# Fitting a minibinder to the small subunit of exodeoxyribonuclease 7

The small subunit of exodeoxyribonuclease 7 from Bacillota presents a helical surface of leucines, valines and phenylalanines, bordered by polar and often acidic residues. A binder must cover the greasy part without straining against it or stranding polar groups away from water.

Target: MENITFEQAMNRLEEIVSALENNQISLEKSVELFQEGIQLTKLCNDKLEGIENKVAKILVDGKLEDLNLEE

Starting binder, 74 residues: SAQIKLAILLFRIQTDFQKIAEEVEEEIEELKKEGEEGEEEVEELEKILKKMKNLLDIGSPLLEIIMYQIAPNQ

The binder's first helix runs past target Met10, Val17 and Phe34, and its second past Leu27, Val31 and Ile38. Each trial alters the incumbent, the leading design at that point. All structures are models, and every verdict on binding is a prediction drawn from them, not a measurement.

## 1. Gln3→Arg

Gln3→Arg improves the modelled interface and is carried forward. Early in the first helix, glutamine only rests against target Leu48. Arginine keeps that contact, hydrogen-bonds to Asn45 and forms a salt bridge with Glu52. Its long stem and charged tip appear to suit this mixed patch.

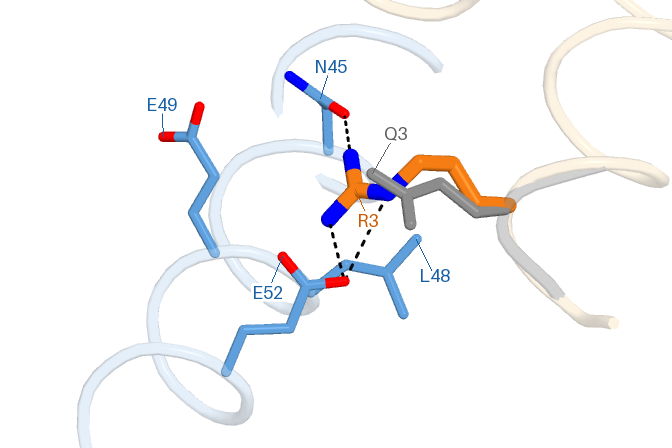
Gln3→Arg near Asn45, Leu48 and Glu52, with the old side chain gray, the new one orange and target residues blue. Throughout, dashed lines are the polar contacts of just the one model drawn; a bond that most other predictions lack is treated as absent in the text.

## 2. Phe17→Met

With Phe17→Met, predicted binding is weaker. This first-helix phenylalanine spans target Ser30, Val31 and Phe34, whereas methionine misses Val31. Despite a new hydrogen bond from binder Lys51 to target Gln35, a flexible chain seems a poor replacement for the broad ring.

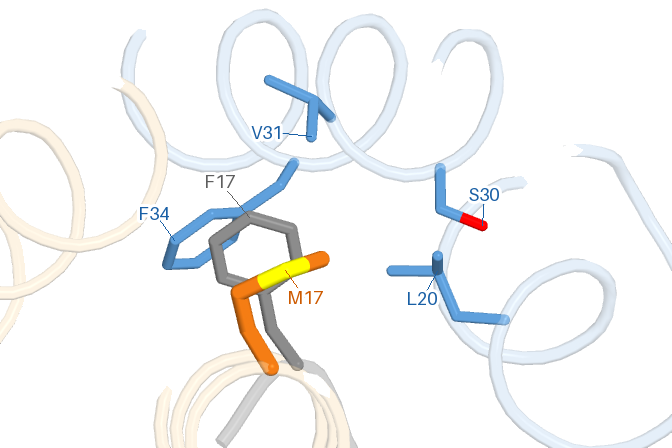
Phe17→Met beside target Ser30, Val31 and Phe34.

## 3. Arg12→Glu and Phe17→Tyr

Arg12→Glu with Phe17→Tyr leaves the modelled interface about level, so the incumbent stays. In the first helix, Glu12 still meets target Val17 but gives up arginine's salt bridge to Glu21. Tyrosine preserves phenylalanine's contacts, while binder Met52 loses target Leu27 and Val31. Opposing effects could be cancelling.

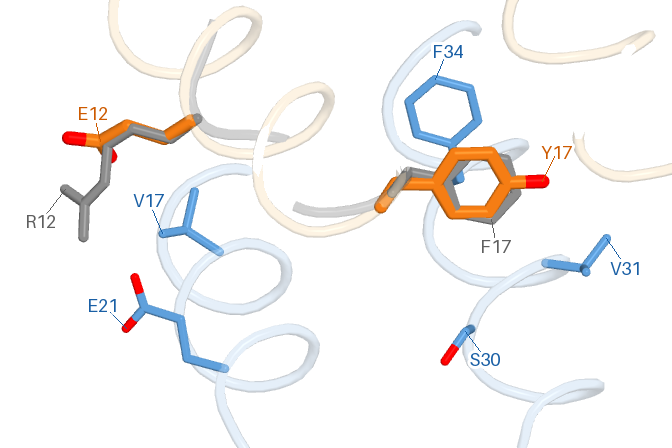
Arg12→Glu and Phe17→Tyr with target Val17, Glu21, Ser30, Val31 and Phe34.

## 4. Leu6→Ala and Asp16→Ala

The calculation disfavors Leu6→Ala with Asp16→Ala, both in the first helix. Leucine reaches target Met10, Thr41, Cys44 and Asn45; alanine retains only Met10. Ala16 removes a like charge near target Glu21 and touches Leu20. Lost packing at position 6 plausibly outweighs that relief, though neither substitution is tested alone.

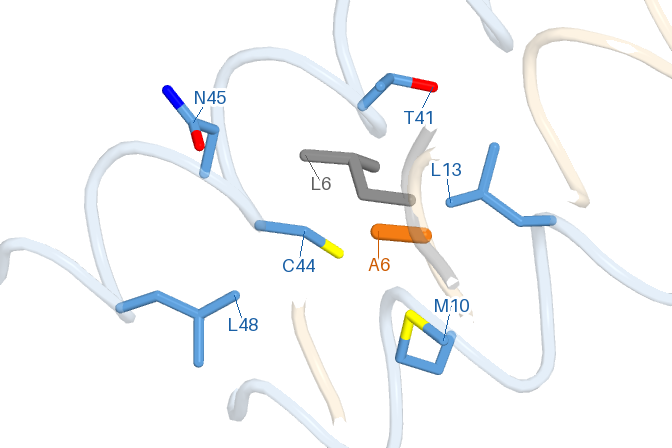
Leu6→Ala among target Met10, Thr41, Cys44 and Asn45.

## 5. Arg12→His and Ile48→Thr

Predicted binding is stronger with Arg12→His and Ile48→Thr, and both join the incumbent. Histidine stays against target Val17 but lacks the salt bridge to Glu21. Threonine, in the second helix, meets Leu27 as isoleucine did. These contacts do not explain the gain, and neither substitution can take sole credit.

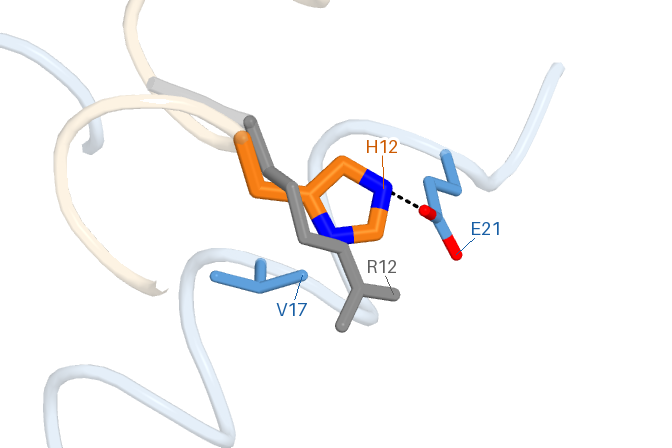
Arg12→His beside target Val17 and Glu21.

## 6. Ile66→Ser

Ile66→Ser makes little difference to predicted binding and is not kept. Late in the second helix, isoleucine leans on target Asn45, while serine finds no lasting partner. Binder Gln69 also loses its hydrogen bond to target Glu49. These peripheral contacts appear to contribute little.

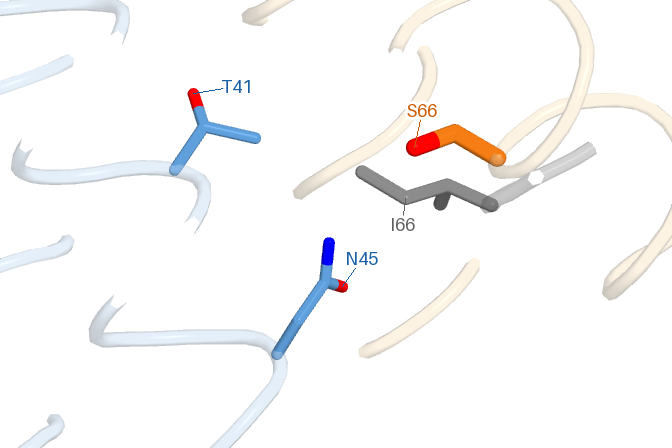
Ile66→Ser near target Thr41 and Asn45.

## 7. Leu55→Val

The modelled interface deteriorates with Leu55→Val. Both side chains reach from the second helix to target Phe34 and Gln35, so no lost partner accounts for the result. Valine is shorter and branches near the backbone, which may loosen the fit or make the helix less stable.

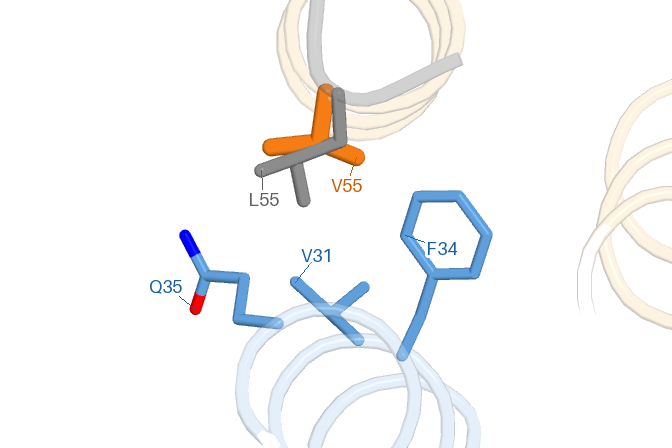
Leu55→Val against target Phe34 and Gln35.

## 8. Ile20→Val

Ile20→Val is disfavored by the calculation. This first-helix isoleucine only grazes target Leu20, Leu27 and Ser30, and valine brushes Leu27 alone. Even a lightly touching side chain may fill useful space, so removing one carbon could leave a gap.

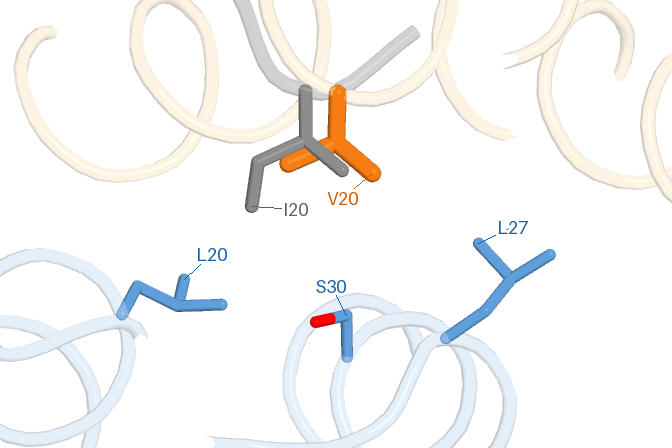
Ile20→Val near target Leu20, Leu27 and Ser30.

## 9. Met52→Phe

Predicted binding is much weaker after Met52→Phe. From the second helix, methionine lies against target Leu27 and Val31; phenylalanine keeps only Val31. Binder Thr48 and Lys51 also lose their hold on this patch. The rigid ring probably disturbs a space that methionine can bend to fit.

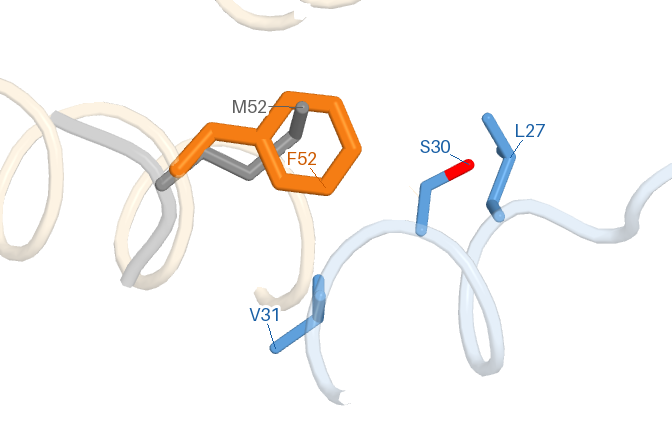
Met52→Phe beside target Leu27 and Val31.

## 10. Phe17→Ile

Phe17→Ile weakens predicted binding. Isoleucine keeps target Ser30 and Phe34 but exchanges Val31 for Leu20. Methionine also misses Val31, which suggests that this position needs the reach and shape of a ring as well as hydrophobicity.

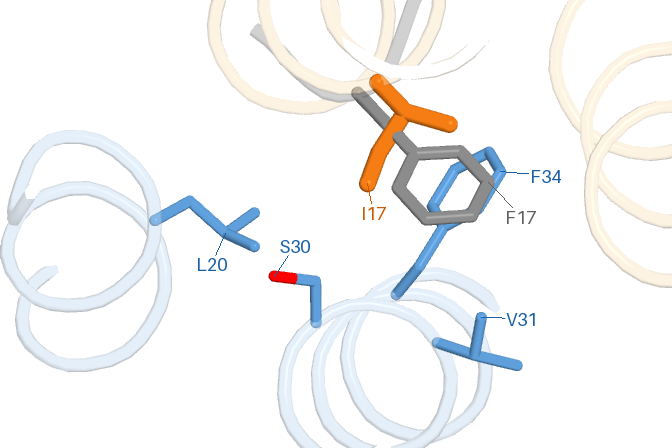
Phe17→Ile among target Leu20, Ser30, Val31 and Phe34.

## 11. Leu9→Phe

With Leu9→Phe, the modelled interface is essentially unchanged, and leucine stays. Either residue extends from the first helix to target Met10, Leu13, Glu14 and Val17, although with phenylalanine binder Lys5 loses its salt bridge to Glu14. There seems to be room for a ring, but no net reward.

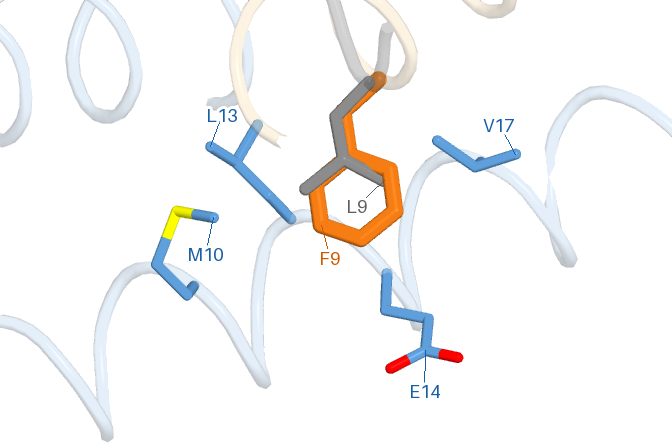
Leu9→Phe against target Met10, Leu13, Glu14 and Val17.

## 12. Ala2→Ser and Leu9→Arg

Ala2→Ser with Leu9→Arg is strongly disfavored by the calculation. In the incumbent, Ala2 touches target Phe6 and Leu9 covers the patch around Leu13. The variant cannot be placed reliably, so its contacts are unknown. Making both nonpolar positions polar may undermine this stretch of the first helix's interface.

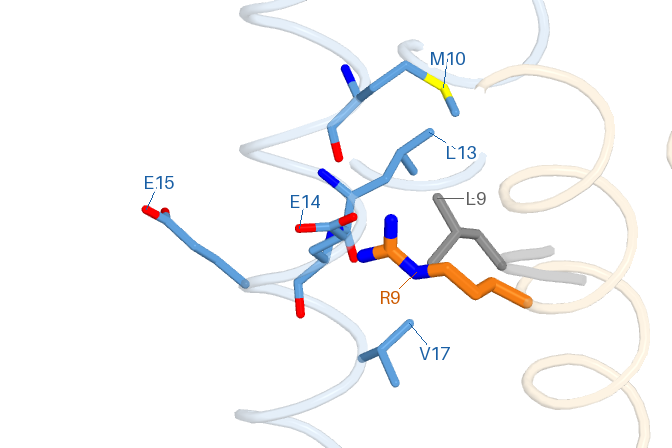
Leu9→Arg, with the variant laid onto the earlier design's pose, near target Met10, Leu13, Glu14 and Val17.

## 13. Leu9→Arg and Asn73→Gly

The modelled interface deteriorates with Leu9→Arg and Asn73→Gly. Arginine keeps leucine's partners, adding a hydrogen bond to the target's Met10 backbone and a salt bridge to Glu14. Binder Lys5, however, loses both Met10 and Glu14. Position 73, in the tail, has no stable target contact either way. Arginine is therefore the likelier cause, perhaps because it brings charge into a largely nonpolar patch and merely takes over an existing ion pair.

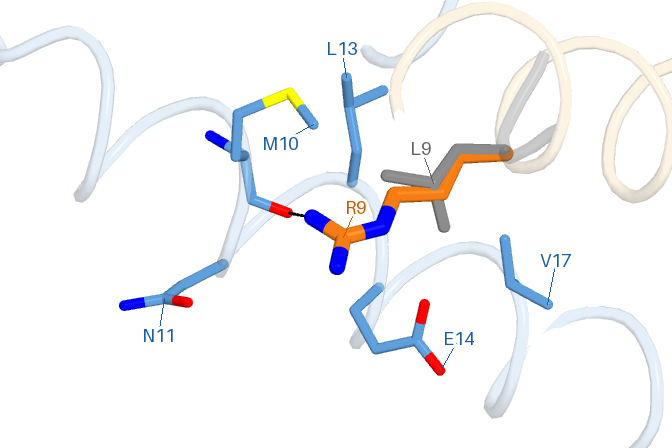
Leu9→Arg among target Met10, Leu13, Glu14 and Val17.

## 14. Ile65→Lys

Ile65→Lys is favored by the calculation and enters the incumbent. This second-helix isoleucine has no consistent target partner, whereas lysine forms a salt bridge with Glu49. Binder Leu62 also gains contact with target Ile38. The added charge probably helps because it meets an acid without sacrificing existing packing.

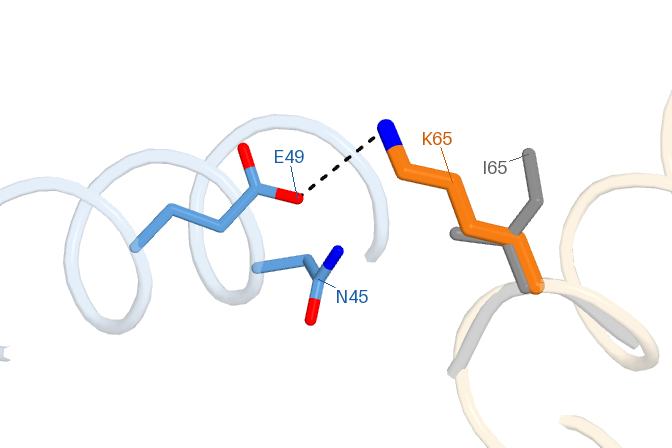
Ile65→Lys near target Asn45 and Glu49.

## 15. Phe17→Ile

Phe17→Ile, now alongside Lys65, gives weaker predicted binding. Isoleucine again trades target Val31 for Leu20, and binder Leu55 picks up target Ile38 as Leu62 loses it. The apparent preference for the ring holds in this background too.

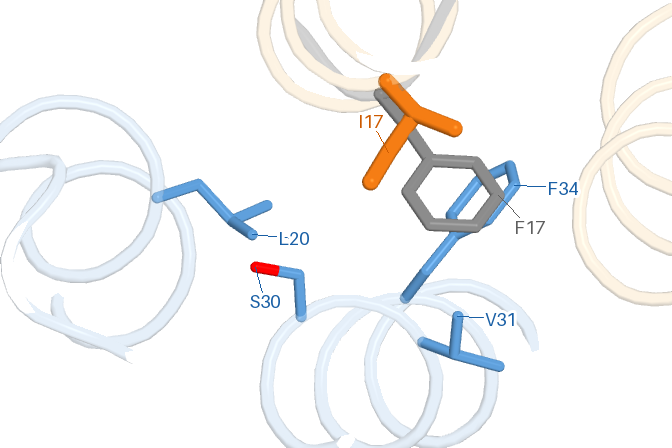
Phe17→Ile with target Leu20, Ser30, Val31 and Phe34.

## 16. Ala2→Met and Phe17→Ile

Combining Ala2→Met with Phe17→Ile makes the modelled interface deteriorate sharply. Methionine touches target Phe6 just as alanine does, and Ile17 repeats its loss of Val31. The drop exceeds that for Ile17 alone, suggesting that Met2 adds a cost here, though the contacts do not show why.

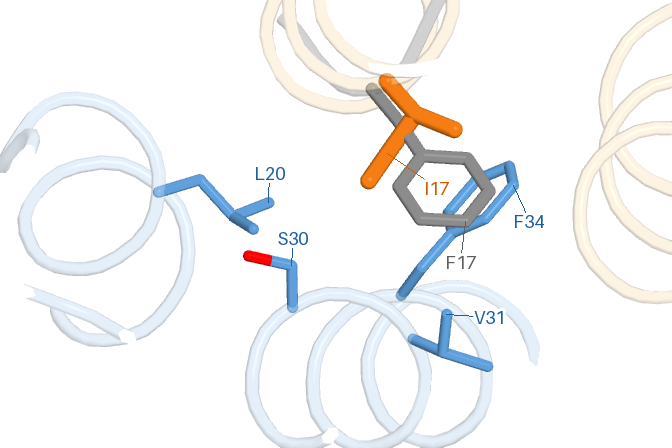
Phe17→Ile, made together with Ala2→Met, near target Leu20, Ser30, Val31 and Phe34.

## 17. Gly59→Trp

Gly59→Trp greatly weakens predicted binding. Glycine in the second helix scarcely meets target Ile38; tryptophan presses against Phe34, Gly37 and Ile38. Meanwhile binder Leu6 loses target Thr41 and Asn45, and binder Phe17 loses Ser30. The bulky ring may wedge the helices apart, gaining local contact at the expense of the wider fit.

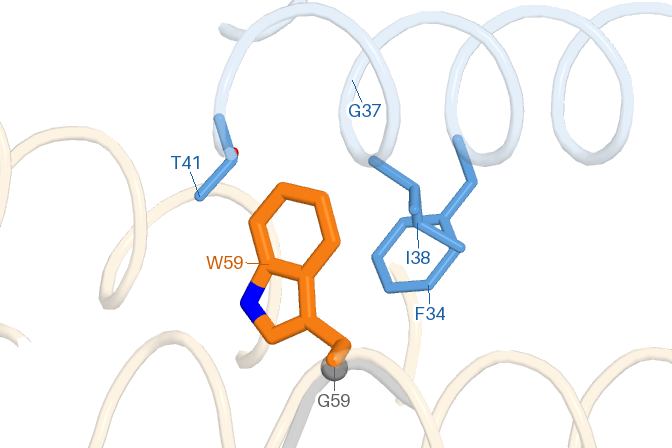
Gly59→Trp against target Phe34, Gly37 and Ile38.

## 18. Arg3→Tyr

Predicted binding falls steeply with Arg3→Tyr. Tyrosine keeps target Leu48, but replaces the Glu52 salt bridge with a hydrogen bond and loses Asn45. Binder Gln69 also loses its hydrogen bonds to target Asn45 and Glu49. Since arginine outperforms glutamine too, its charge and flexible reach probably matter.

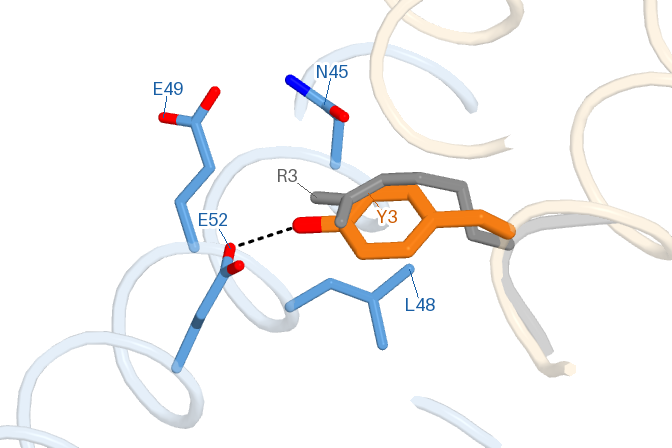
Arg3→Tyr near target Asn45, Leu48, Glu49 and Glu52.

## The resulting design

The best design overall is that of trial 14, carrying Gln3→Arg, Arg12→His, Ile48→Thr and Ile65→Lys. Its interface is modelled with confidence, and its predicted binding is much stronger than the starting design's.

Final binder: SARIKLAILLFHIQTDFQKIAEEVEEEIEELKKEGEEGEEEVEELEKTLKKMKNLLDIGSPLLEKIMYQIAPNQ

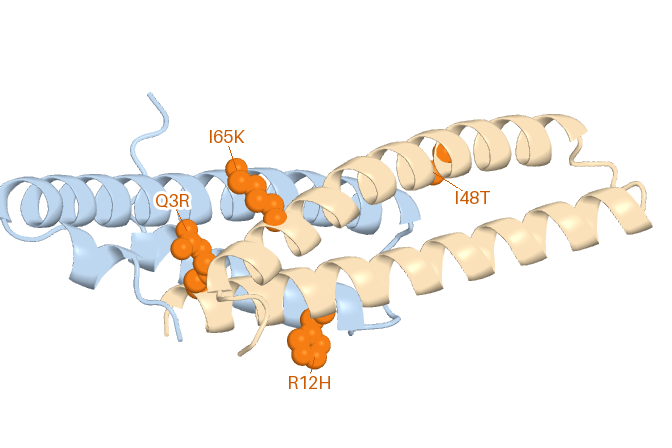
The whole final complex, with the target pale blue, the binder pale orange and side chains that differ from the start as orange spheres.

## What this target wants from a binder

The predictions favor a closely fitted nonpolar core. On the binder's first helix, that means an aromatic ring at 17 for target Val31 and Phe34, isoleucine at 20, and leucine or phenylalanine at 9. Leu6 probably matters as well, and Ile13 lies in the core but is untested. On the second helix, they favor flexible Met52 against target Leu27 and Val31, Leu55 against Phe34, and glycine over tryptophan at 59.

At the acidic edge, the predictions favor long positive side chains: binder Arg3 for target Glu52 and Lys65 for Glu49. His12 and Thr48 are favored as a pair, while position 66 tolerates serine.

The calculations argue against trimming core side chains, forcing rings into positions 3, 52 or 59, and probably against arginine at 9. A new contact tends to be favored only when the surrounding fit survives it.